The surface this antibody Fv covers is a patch of helices and adjoining loops, where charged side chains surround a few hydrophobic ones. It belongs to 6-carboxy-5,6,7,8-tetrahydropterin synthase from Taylorella equigenitalis. Every structure and binding effect here comes from computation, and none has been measured.

Target sequence: MKVVKTFNFDIAHLLDGHDGKCKNLHGHTYRLEVEVAGPVIEDGPKKGMVIDFADLKSVVDDLIIARMDHAFLYDSTNERETAIAQLLEGWNMKTYPFKHRTTAENISRHIFDLLRERLEGVNRVRLWETPSSYSECTFDDEI

Starting binder: VH: EVQLQQSGAELVRPGALVKLSCKASGFRFTNAILHWVKQRPEQGLELIGWIRMNSGKTIYDPKFQDKASITADTSSNTAYLQLSSLTSEDTAVYYCARINILRFDYWGQGTTLTVSS VL: DIKMTQSPSSMSASLGESVTITCKASRDIEGFLSWYQQKPWKSPKTLIYYSDRLDDGVPSRFSGSGSGQDYSLTISSLESDDTATYYCLQDFELPWTFGSGTKLELK

Predicted complex (target, then binder):
């Protein structure tokens, strides 16, 4: 049995060295789908559920939304992106470091890995950059 | 009921290799995230590493990278901790634990390992 | 690695008193701190996660607080069953690290 919950968060970033528009500072309103798979719980106050949606919400809110929403996402291995992050941090603004370029693929994989470290049954993460395009990470994509 | 049943106490010589087991029942093992934890009286608790059961992916604390190997057999619902090149520093109680919803919700009973010359 | 400095290392207190155990992280851990209770000869048990959330079945006399680098576990109205060692754990950044523990004895 599978259940899915959807979340939204806003970010700003740039892809330093990109040969198109993404080299410029810009924003996204991401839609995040988190899918949990497992058997239906048979006993206790959660009986009849794969996971309580309140628990799923709490985990995703704490690990992802609270930390990335309204943040400048940046590649901490990139000098120019890091310099921007340091400036923003000096103004007490919110930043979030990645160890890779902040593409939808790398962001969705990072989210998937964080969730799977702390939540059983995370089956798939889907991150929509636009209403018509998304990046998806499943356990088959783990290295 | 959810249970993590660990293998019995081990007494081994320095330089040997040992494989500890943790058998799960009462939950879907293939979706589980299992950690191994070392406890020595004066050193407290130390995380060794963990395994995602469905992919077999492991992550280790760097201090255990060359000491420990974590594996799983989903057909037997069993996770394993292998410790190599044993020394007196490896004498400890070893726990397996399941992480779910931001915390360790179930622990095995512990396995005492004694490394004695 | 994030270092967890837990204090005190041991303490004694009387039935019905309140006690506070502290953990200090070497860096901001954004509330990703949990508290565990280990009774003699038993496995650890979760009390608190995400700094202040009580785990299922844990009495409300246990409470957690803190932010940034500084966190506390408070046990109000101590009972004899509270004799144990208490550990904090940061789960903000790998490798996750425990505090050194606080041994609580009643009397």
């Amino acid at each position: 049995m599978k259940v899915v919950k959807t979340f939204n968060f806003d970010i700003a970033h740039l892809l330093d060295g990109h040969d198109g528009k993404c080299k410029n500072l810009h924003g996204h309103t991401y839609r995040l789908e988190v899918e949990v798979a497992g058997p239906v719980i048979e006993d206790g106050p959660k009986k009849g559920m794969v996971i309580d949606f309140a628990d799923l919400k709490s985990v995703v809110d704490d690990l992802i939304i609270a930390r990335m929403d309204h943040a400048f996402l940046y590649d901490s291995t990139n000098e120019r992106e890091t310099a921007i992050a340091q400036l923003l941090e000096g103004w007490n603004m919110k930043t979030y470091p990645f160890k890779h370029r902040t593409t939808a693929e790398n962001i969705s994989r990072h989210i998937f890995d964080l969730l799977r470290e702390r939540l059983e049954g995370v089956n798939r993460v889907r991150l929509w950059e636009t209403p018509s395009s998304y990046s998806e990470c499943t356990f088959d994509d783990e290295i | 009921e959810v249970q993590l049943q660990q293998s019995g106490a081990e007494l081994v010589r320095p330089g040997a290799l040992v494989k500890l087991s943790c058998k799960a029942s009462g939950f879907r093992f293939t979706n589980a995230i299992l950690h191994w934890v070392k406890q020595r009286p004066e050193q407290g608790l130390e995380l060794i590493g963990w395994i995602r059961m469905n992919s077999g992916k492991t992550i280790y604390d760097p201090k255990f990278q060359d000491k420990a190997s974590i594996t799983a057999d989903t057909s037997s619902n069993t996770a394993y901790l292998q410790l190599s090149s044993l020394t007196s520093e490896d004498t400890a109680v070893y726990y397996c634990a399941r992480i779910n919803i931001l915390r360790f919700d179930y622990w095995g009973q512990g396995t005492t390992l004694t490394v004695s010359s | 690695d994030i270092k967890m400095t837990q204090s005190p290392s041991s303490m004694s207190a009387s039935l019905g008193e309140s006690v506070t155990i502290t953990c200090k992280a070497s860096r901001d851990i954004e509330g990703f701190l949990s508290w565990y209770q280990q009774k003699p000869w038993k496995s650890p048990k979760t009390l608190i996660y995400y700094s202040d959330r009580l785990d299922d079945g844990v009495p409300s006399r246990f409470s957690g607080s803190g932010s940034g680098q500084d966190y506390s576990l408070t046990i109000s109205s101590l009972e004899s069953d509270d004799t144990a060692t208490y550990y904090c754990l940061q789960d903000f950044e790998l490798p996750w690290t425990f505090g050194s523990g606080t041994k609580l004895e009643l009397k």

Binder residues are marked VH or VL, and unmarked residues are the target's. Numbering runs sequentially along each chain. Each round makes its substitutions in the incumbent, the best design so far, and is judged against it.

## Round 1

VH A32 in CDR-H1 only grazes E120. VH I101 in CDR-H3 rests on D55 and V59 and forms a backbone-to-backbone hydrogen bond with R118. What happens to binding with VH A32→P and VH I101→P?

Prediction: It likely falls sharply, so the incumbent stays. No reliable complex emerges. Proline lacks an amide hydrogen and constrains the backbone, which could upset the pairing with R118, though the two substitutions are not tested apart.

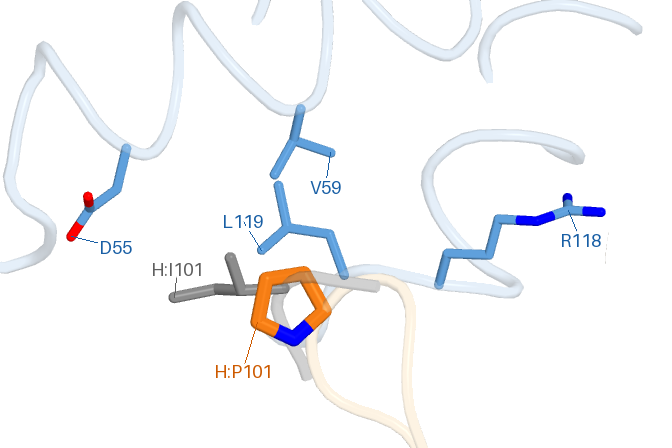
VH I101→P beside D55, V59, R118 and L119, with the old side chain gray, the new one orange and the target's residues blue. Throughout, dashed lines are the polar contacts of just the one model drawn; the text follows the consensus of the predictions, so the two can differ.

## Round 2

In CDR-H2, VH N54 hydrogen-bonds to R116, while VH K57 brushes E142 and I143. Does the binder bind better with VH N54→E and VH K57→N?

Prediction: No, about the same, and neither is kept. VH E54 lies against F139, and VH N57 finds no lasting partner. VH R52 gains a hydrogen bond to the R116 backbone, perhaps offsetting the one lost.

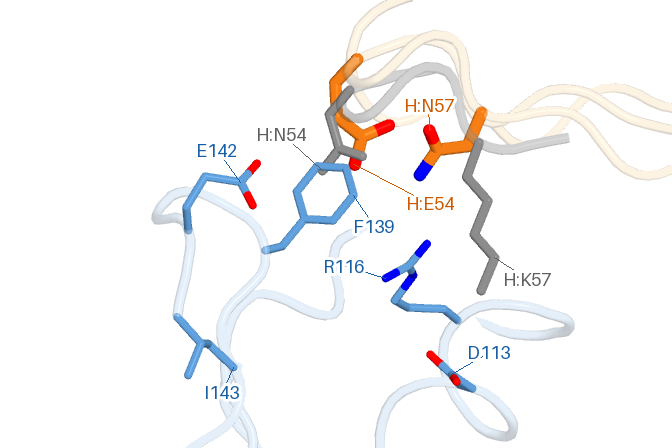
VH N54→E and VH K57→N near D113, R116, F139, E142 and I143.

## Round 3

VH N31 hydrogen-bonds to the A37 backbone and touches G121. VH N100 lies against E120 and hydrogen-bonds to its backbone, while VL F92 skims R67 and R118. Are VH N31→D, VH N100→S and VL F92→Y expected to increase affinity?

Prediction: No; a large decrease is expected, and all are dropped. The binder has no dependable placement. Serine may be too short to reach the E120 backbone, or aspartate may repel that acidic residue, but the blame cannot be assigned.

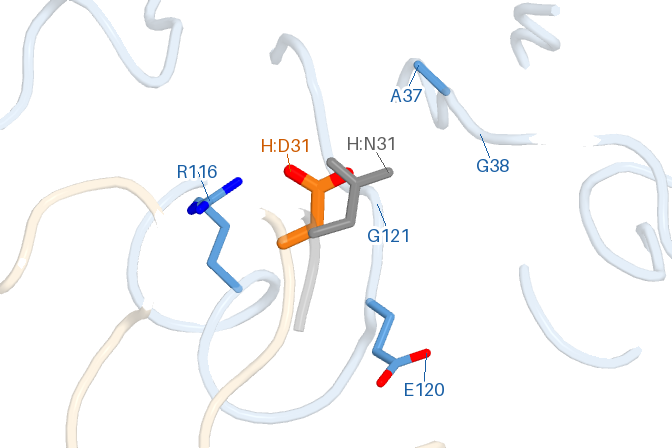
VH N31→D with A37, G38, R116, E120 and G121.

## Round 4

VH A32 scarcely meets E120. VL R53 in CDR-L2 hydrogen-bonds to S58 and forms a salt bridge with D62. Would ordering VH A32→N with VL R53→H give a better binder?

Prediction: No, an equivalent one, so the incumbent stands. VH N32 settles against E120, and VL H53 hydrogen-bonds to D62. VH N31 swaps the backbone of A37 for that of V122, while VH R28 leaves P39 and VH W50 leaves E117. Gains and losses seem to cancel.

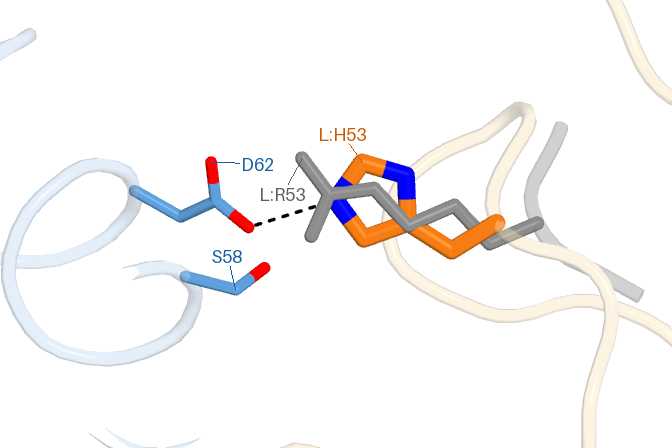
VL R53→H next to S58 and D62.

## Round 5

VH A32 has only its faint contact with E120, VH S55 hydrogen-bonds to E142, and VL Y50 leans on D62. Do VH A32→H, VH S55→I and VL Y50→H cost anything in binding?

Prediction: No cost; binding holds, but without a gain none is kept. VH H32 and VH N100 gain hydrogen bonds to E120, VH I55 rests on E142, and VL H50 stays against D62. The new bonds may compensate for those lost to E142 and the A37 backbone.

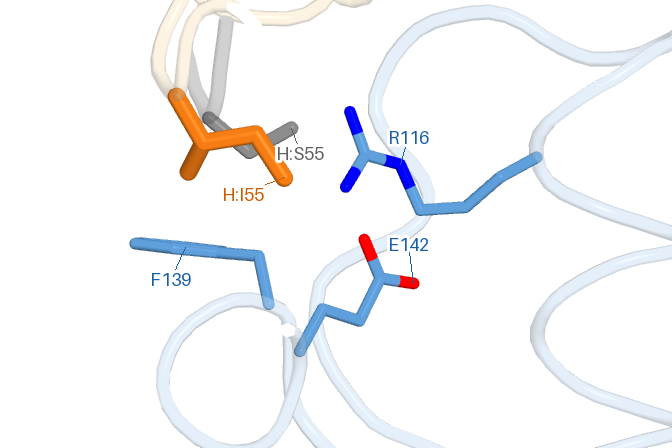
VH S55→I with R116, F139 and E142.

## Round 6

VH N100 holds the E120 backbone, and VL R53 engages S58 and D62. Does combining VH N100→Y with VL R53→Y favour binding or disfavour it?

Prediction: It strongly disfavours it, and the pair is discarded. No convincing bound arrangement is found. Round 4 suggests that VL R53 can be replaced, so suspicion leans toward the bulky ring at VH 100, where a small amide fitted.

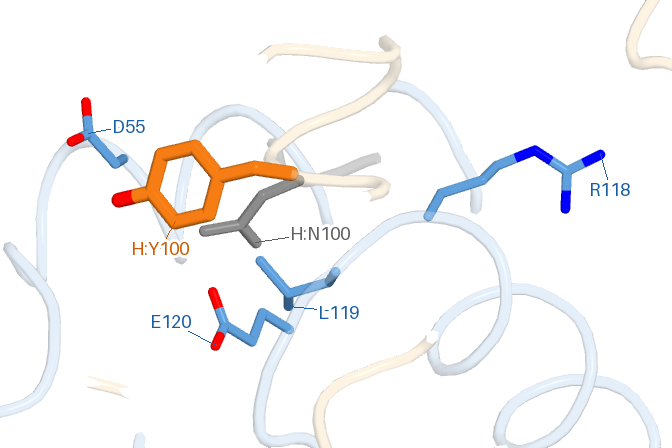
VH N100→Y among D55, R118, L119 and E120.

## Round 7

VH A32 grazes E120, and its neighbour VH I33 sits against L119 and E120. What happens to binding with VH A32→P and VH I33→L?

Prediction: It likely goes up, and this design becomes the incumbent. VH P32 still hardly touches the target, but VH L33 contacts E117 and hydrogen-bonds through its backbone to E120. VH R28 now reaches I41 and bonds to the backbones of P39 and V50. VH N31 lets go of A37 and G121, and VH R98 loses its salt bridge with E120.

Together the substitutions seem to reseat CDR-H1. Since VH P32 is tolerated here, VH P101 is the likelier culprit in round 1.

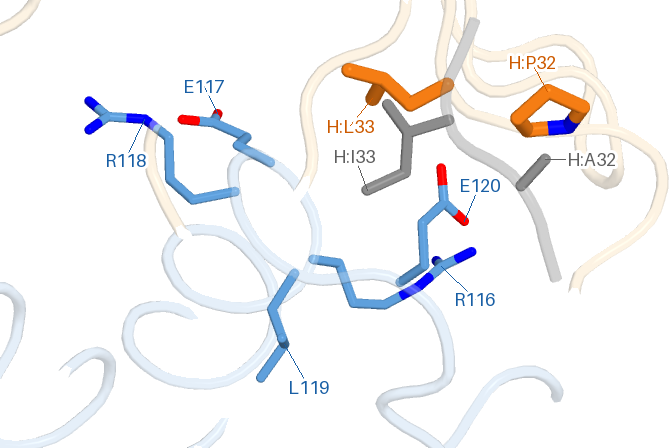
VH A32→P and VH I33→L along R116, E117, R118, L119 and E120.

## Round 8

VH I101 contacts D55, V59 and the R118 backbone, and VL Y50 rests on D62. Does the binder bind better with VH I101→L and VL Y50→F?

Prediction: No, about the same, so the incumbent remains. VH L101 keeps the backbone bond and shifts its packing to L119, while VL F50 still meets D62. These conservative substitutions appear to preserve what matters, despite lost packing between VH W50 and E117 and between VL D91 and R118.

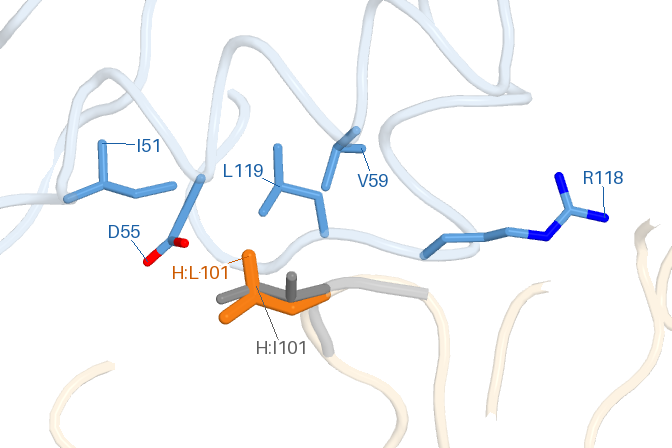
VH I101→L with I51, D55, V59, R118 and L119.

## Round 9

VH K57 lightly touches D113 and E142. VL F32 in CDR-L1 lies against L63 and R67. Are VH K57→I and VL F32→D expected to increase affinity?

Prediction: No; a decrease is expected, and both are dropped. VH I57 only brushes I143. VL D32 forms a salt bridge with R67 but gives up L63, and nearby contacts with S58, V59 and D62 also go. An exposed ion pair may be poor payment for that packing, especially with the acidic D62 close by.

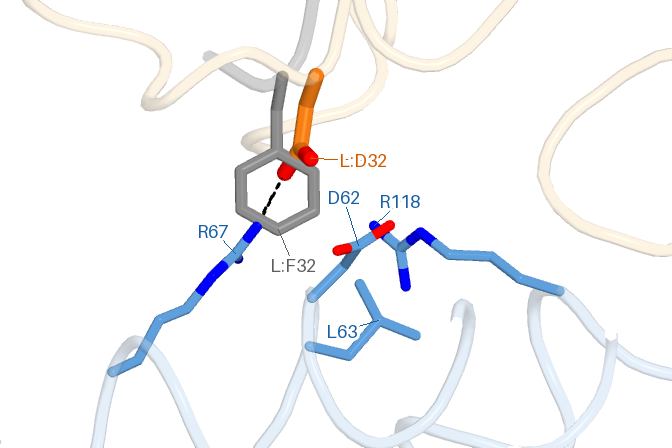
VL F32→D near D62, L63, R67 and R118.

## Round 10

VH F29 lies on E120 and G121. VH L102 nestles among V59, D62, L63 and R118, pairing with the R118 backbone. Would ordering VH F29→V with VH L102→N give a better binder?

Prediction: No, a worse one, so nothing is carried forward. VH V29 makes no steady contact, VH N102 keeps only the backbone bond, and VH R28 loses I41 and its bonds to P39 and V50. Either the smaller side chain at VH 29 or the polar one at VH 102 could account for the decline.

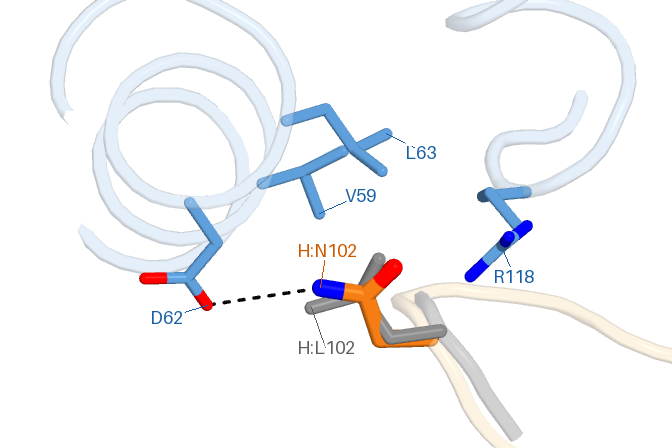
VH L102→N among V59, D62, L63 and R118.

## Round 11

VL F32 covers L63 and R67, while VL L94 in CDR-L3 has no stable contact. Do VL F32→Q and VL L94→Y cost anything in binding?

Prediction: No, binding improves, and this is the new incumbent. VL Q32 stays against L63 and hydrogen-bonds to R67, while VL Y94 remains off the target. VH F29 gains V36, A37 and G38, though some packing on V59, D62 and R118 is lost. Longer than aspartate and uncharged, glutamine may serve both a greasy and a charged neighbour. An indirect effect of the tyrosine cannot be excluded.

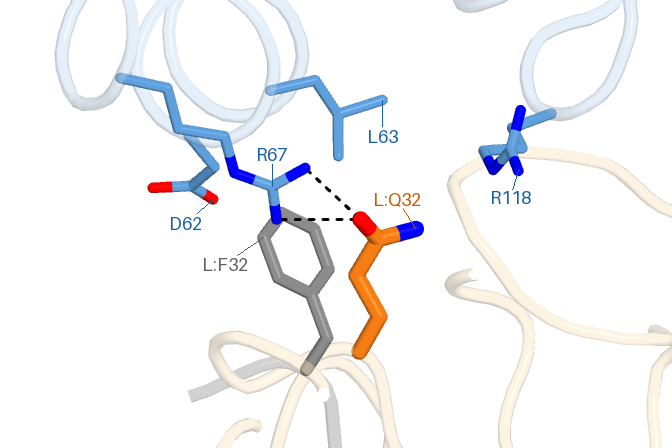
VL F32→Q beside D62, L63, R67 and R118.

## Round 12

VH T30 has no steady partner, VH N31 now rests on F139, and VH I101 touches D55 and pairs with the R118 backbone. Does combining VH T30→S, VH N31→G and VH I101→H favour binding or disfavour it?

Prediction: It favours it, and all three enter the incumbent. VH S30 stays free and VH G31 barely reaches E120. VH H101 keeps the backbone bond and lies against I51 and L119. VH F29 adds V50, VH R52 forms a salt bridge with E120, and VH S55 hydrogen-bonds to E142, while VH K57 releases I143. The ring may fit better, or the trimmed CDR-H1 may settle more closely.

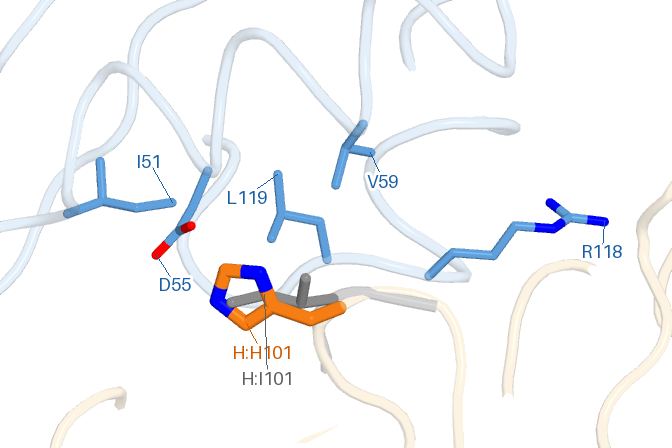
VH I101→H with I51, D55, V59, R118 and L119.

## Round 13

VH R28 touches P39 and I41 and hydrogen-bonds to the backbones of P39 and V50. VH L102 sits against V59, L63 and R118, bonded to the R118 backbone. What happens to binding with VH R28→K and VH L102→I?

Prediction: It likely drops steeply, so the incumbent holds. The complex cannot be modelled with confidence. Lysine may not span the backbone sites that arginine's broad guanidinium reaches, and isoleucine branches nearer the main chain than leucine. Either could spoil the fit.

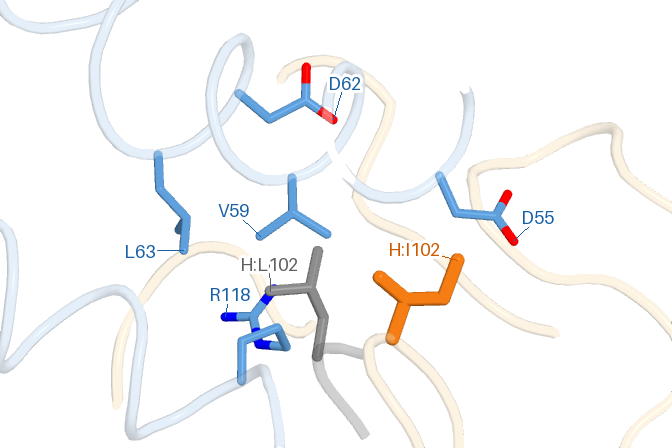
VH L102→I near D55, V59, D62, L63 and R118.

## Round 14

VH K57 leans on E142, and VH L102 occupies its niche by V59, L63 and R118. Does the binder bind better with VH K57→G and VH L102→F?

Prediction: No, far worse, and neither is kept. VH G57 loses contact. VH F102 touches V59, D62, L63 and R118 but lacks the backbone bond. The binder shifts, and VH R28 leaves P39 and I41. The ring is probably too large for the niche, though glycine may also loosen CDR-H2.

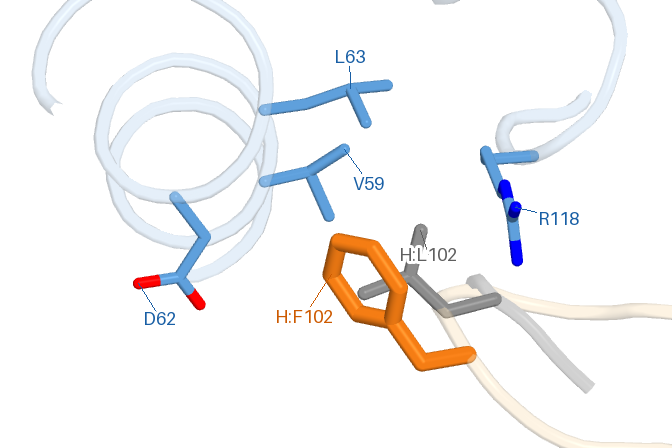
VH L102→F among V59, D62, L63 and R118.

## Round 15

VH S55 touches F139 and hydrogen-bonds to E142, while VH N100 still holds the E120 backbone. Are VH S55→T and VH N100→Y expected to increase affinity?

Prediction: No; a large decrease is expected, and the incumbent is unchanged. No trustworthy complex forms. VH 55 accepted isoleucine in round 5, whereas VH Y100 also featured in the decline of round 6, making crowding by tyrosine the likelier cause.

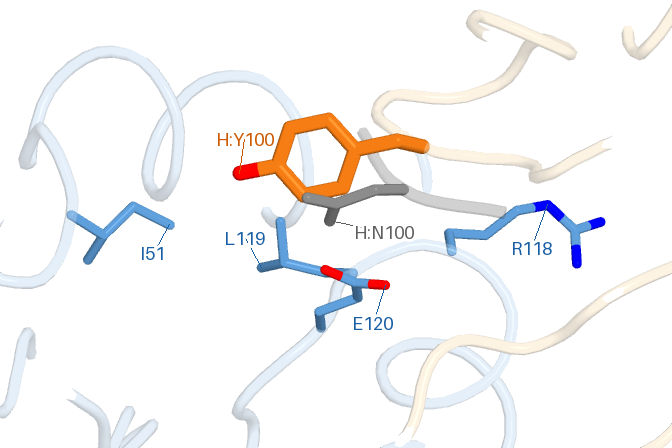
VH N100→Y with I51, R118, L119 and E120.

## Round 16

VH L102 contacts V59, L63 and R118. VL Y50 rests on D62 and now hydrogen-bonds to its backbone and to R67. Would ordering VH L102→V with VL Y50→F give a better binder?

Prediction: No, a much worse one, and both are dropped. The binder's position is uncertain. Valine may underfill the niche. Phenylalanine was tolerated at VL 50 in round 8, but the hydroxyl it removes may matter more now that the tyrosine makes hydrogen bonds.

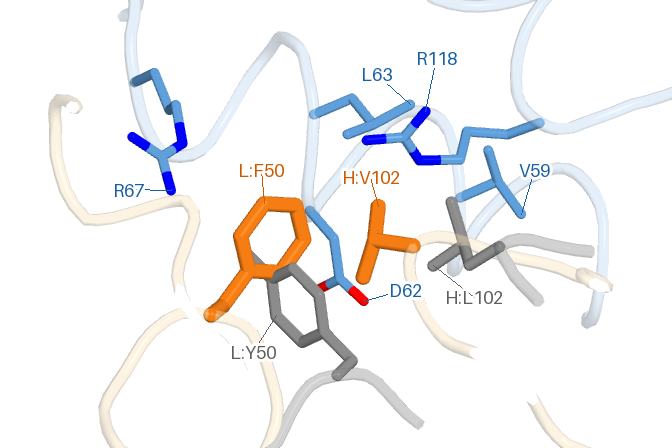
VH L102→V and VL Y50→F beside V59, D62, L63, R67 and R118.

## What the target wants

The best design comes from round 12 and is predicted to bind far better than the start, with a confidently modelled interface. It carries VH T30→S, VH N31→G, VH A32→P, VH I33→L, VH I101→H, VL F32→Q and VL L94→Y.

Final binder: VH: EVQLQQSGAELVRPGALVKLSCKASGFRFSGPLLHWVKQRPEQGLELIGWIRMNSGKTIYDPKFQDKASITADTSSNTAYLQLSSLTSEDTAVYYCARINHLRFDYWGQGTTLTVSS VL: DIKMTQSPSSMSASLGESVTITCKASRDIEGQLSWYQQKPWKSPKTLIYYSDRLDDGVPSRFSGSGSGQDYSLTISSLESDDTATYYCLQDFEYPWTFGSGTKLELK

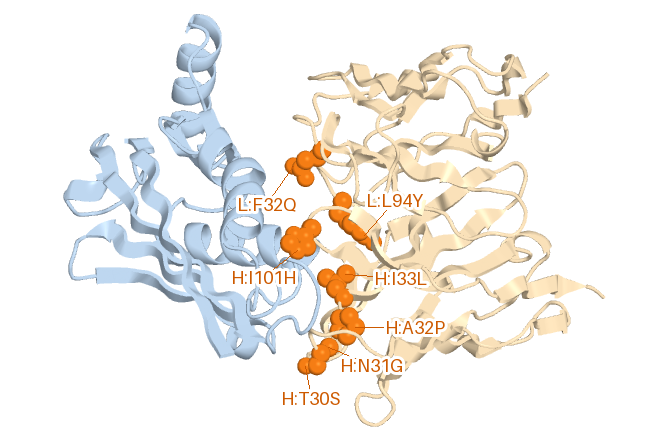
The whole final complex, with the target pale blue, the binder pale orange and side chains that differ from the start shown as orange spheres.

The predictions favour a binder that grips the backbone from R118 to E120 with CDR-H3. That means asparagine at VH 100, a residue at VH 101 that keeps the backbone bond while packing (histidine in the best design), and leucine at VH 102 against V59 and L63. Every variant replacing VH N100 or VH L102 is predicted to bind worse, although each carries other substitutions too.

Around this core, they favour arginine at VH 28 for the P39 and V50 backbones, an aromatic ring at VH 29, and small residues at VH 30 and VH 31 followed by proline and leucine. Neutral glutamine at VL 32 suits L63 and R67, with VL Y50 bonding alongside. Salt bridges join VH R52 to E120, VL E30 to R67, VL R53 to D62 and VL D91 to R118. VH 54, VH 55 and VL 53 appear more forgiving.

The predictions argue against bulk at VH 100, proline at VH 101, any of the tested changes of size, shape or polarity at VH 102, and trading the packing on L63 for a charge at VL 32.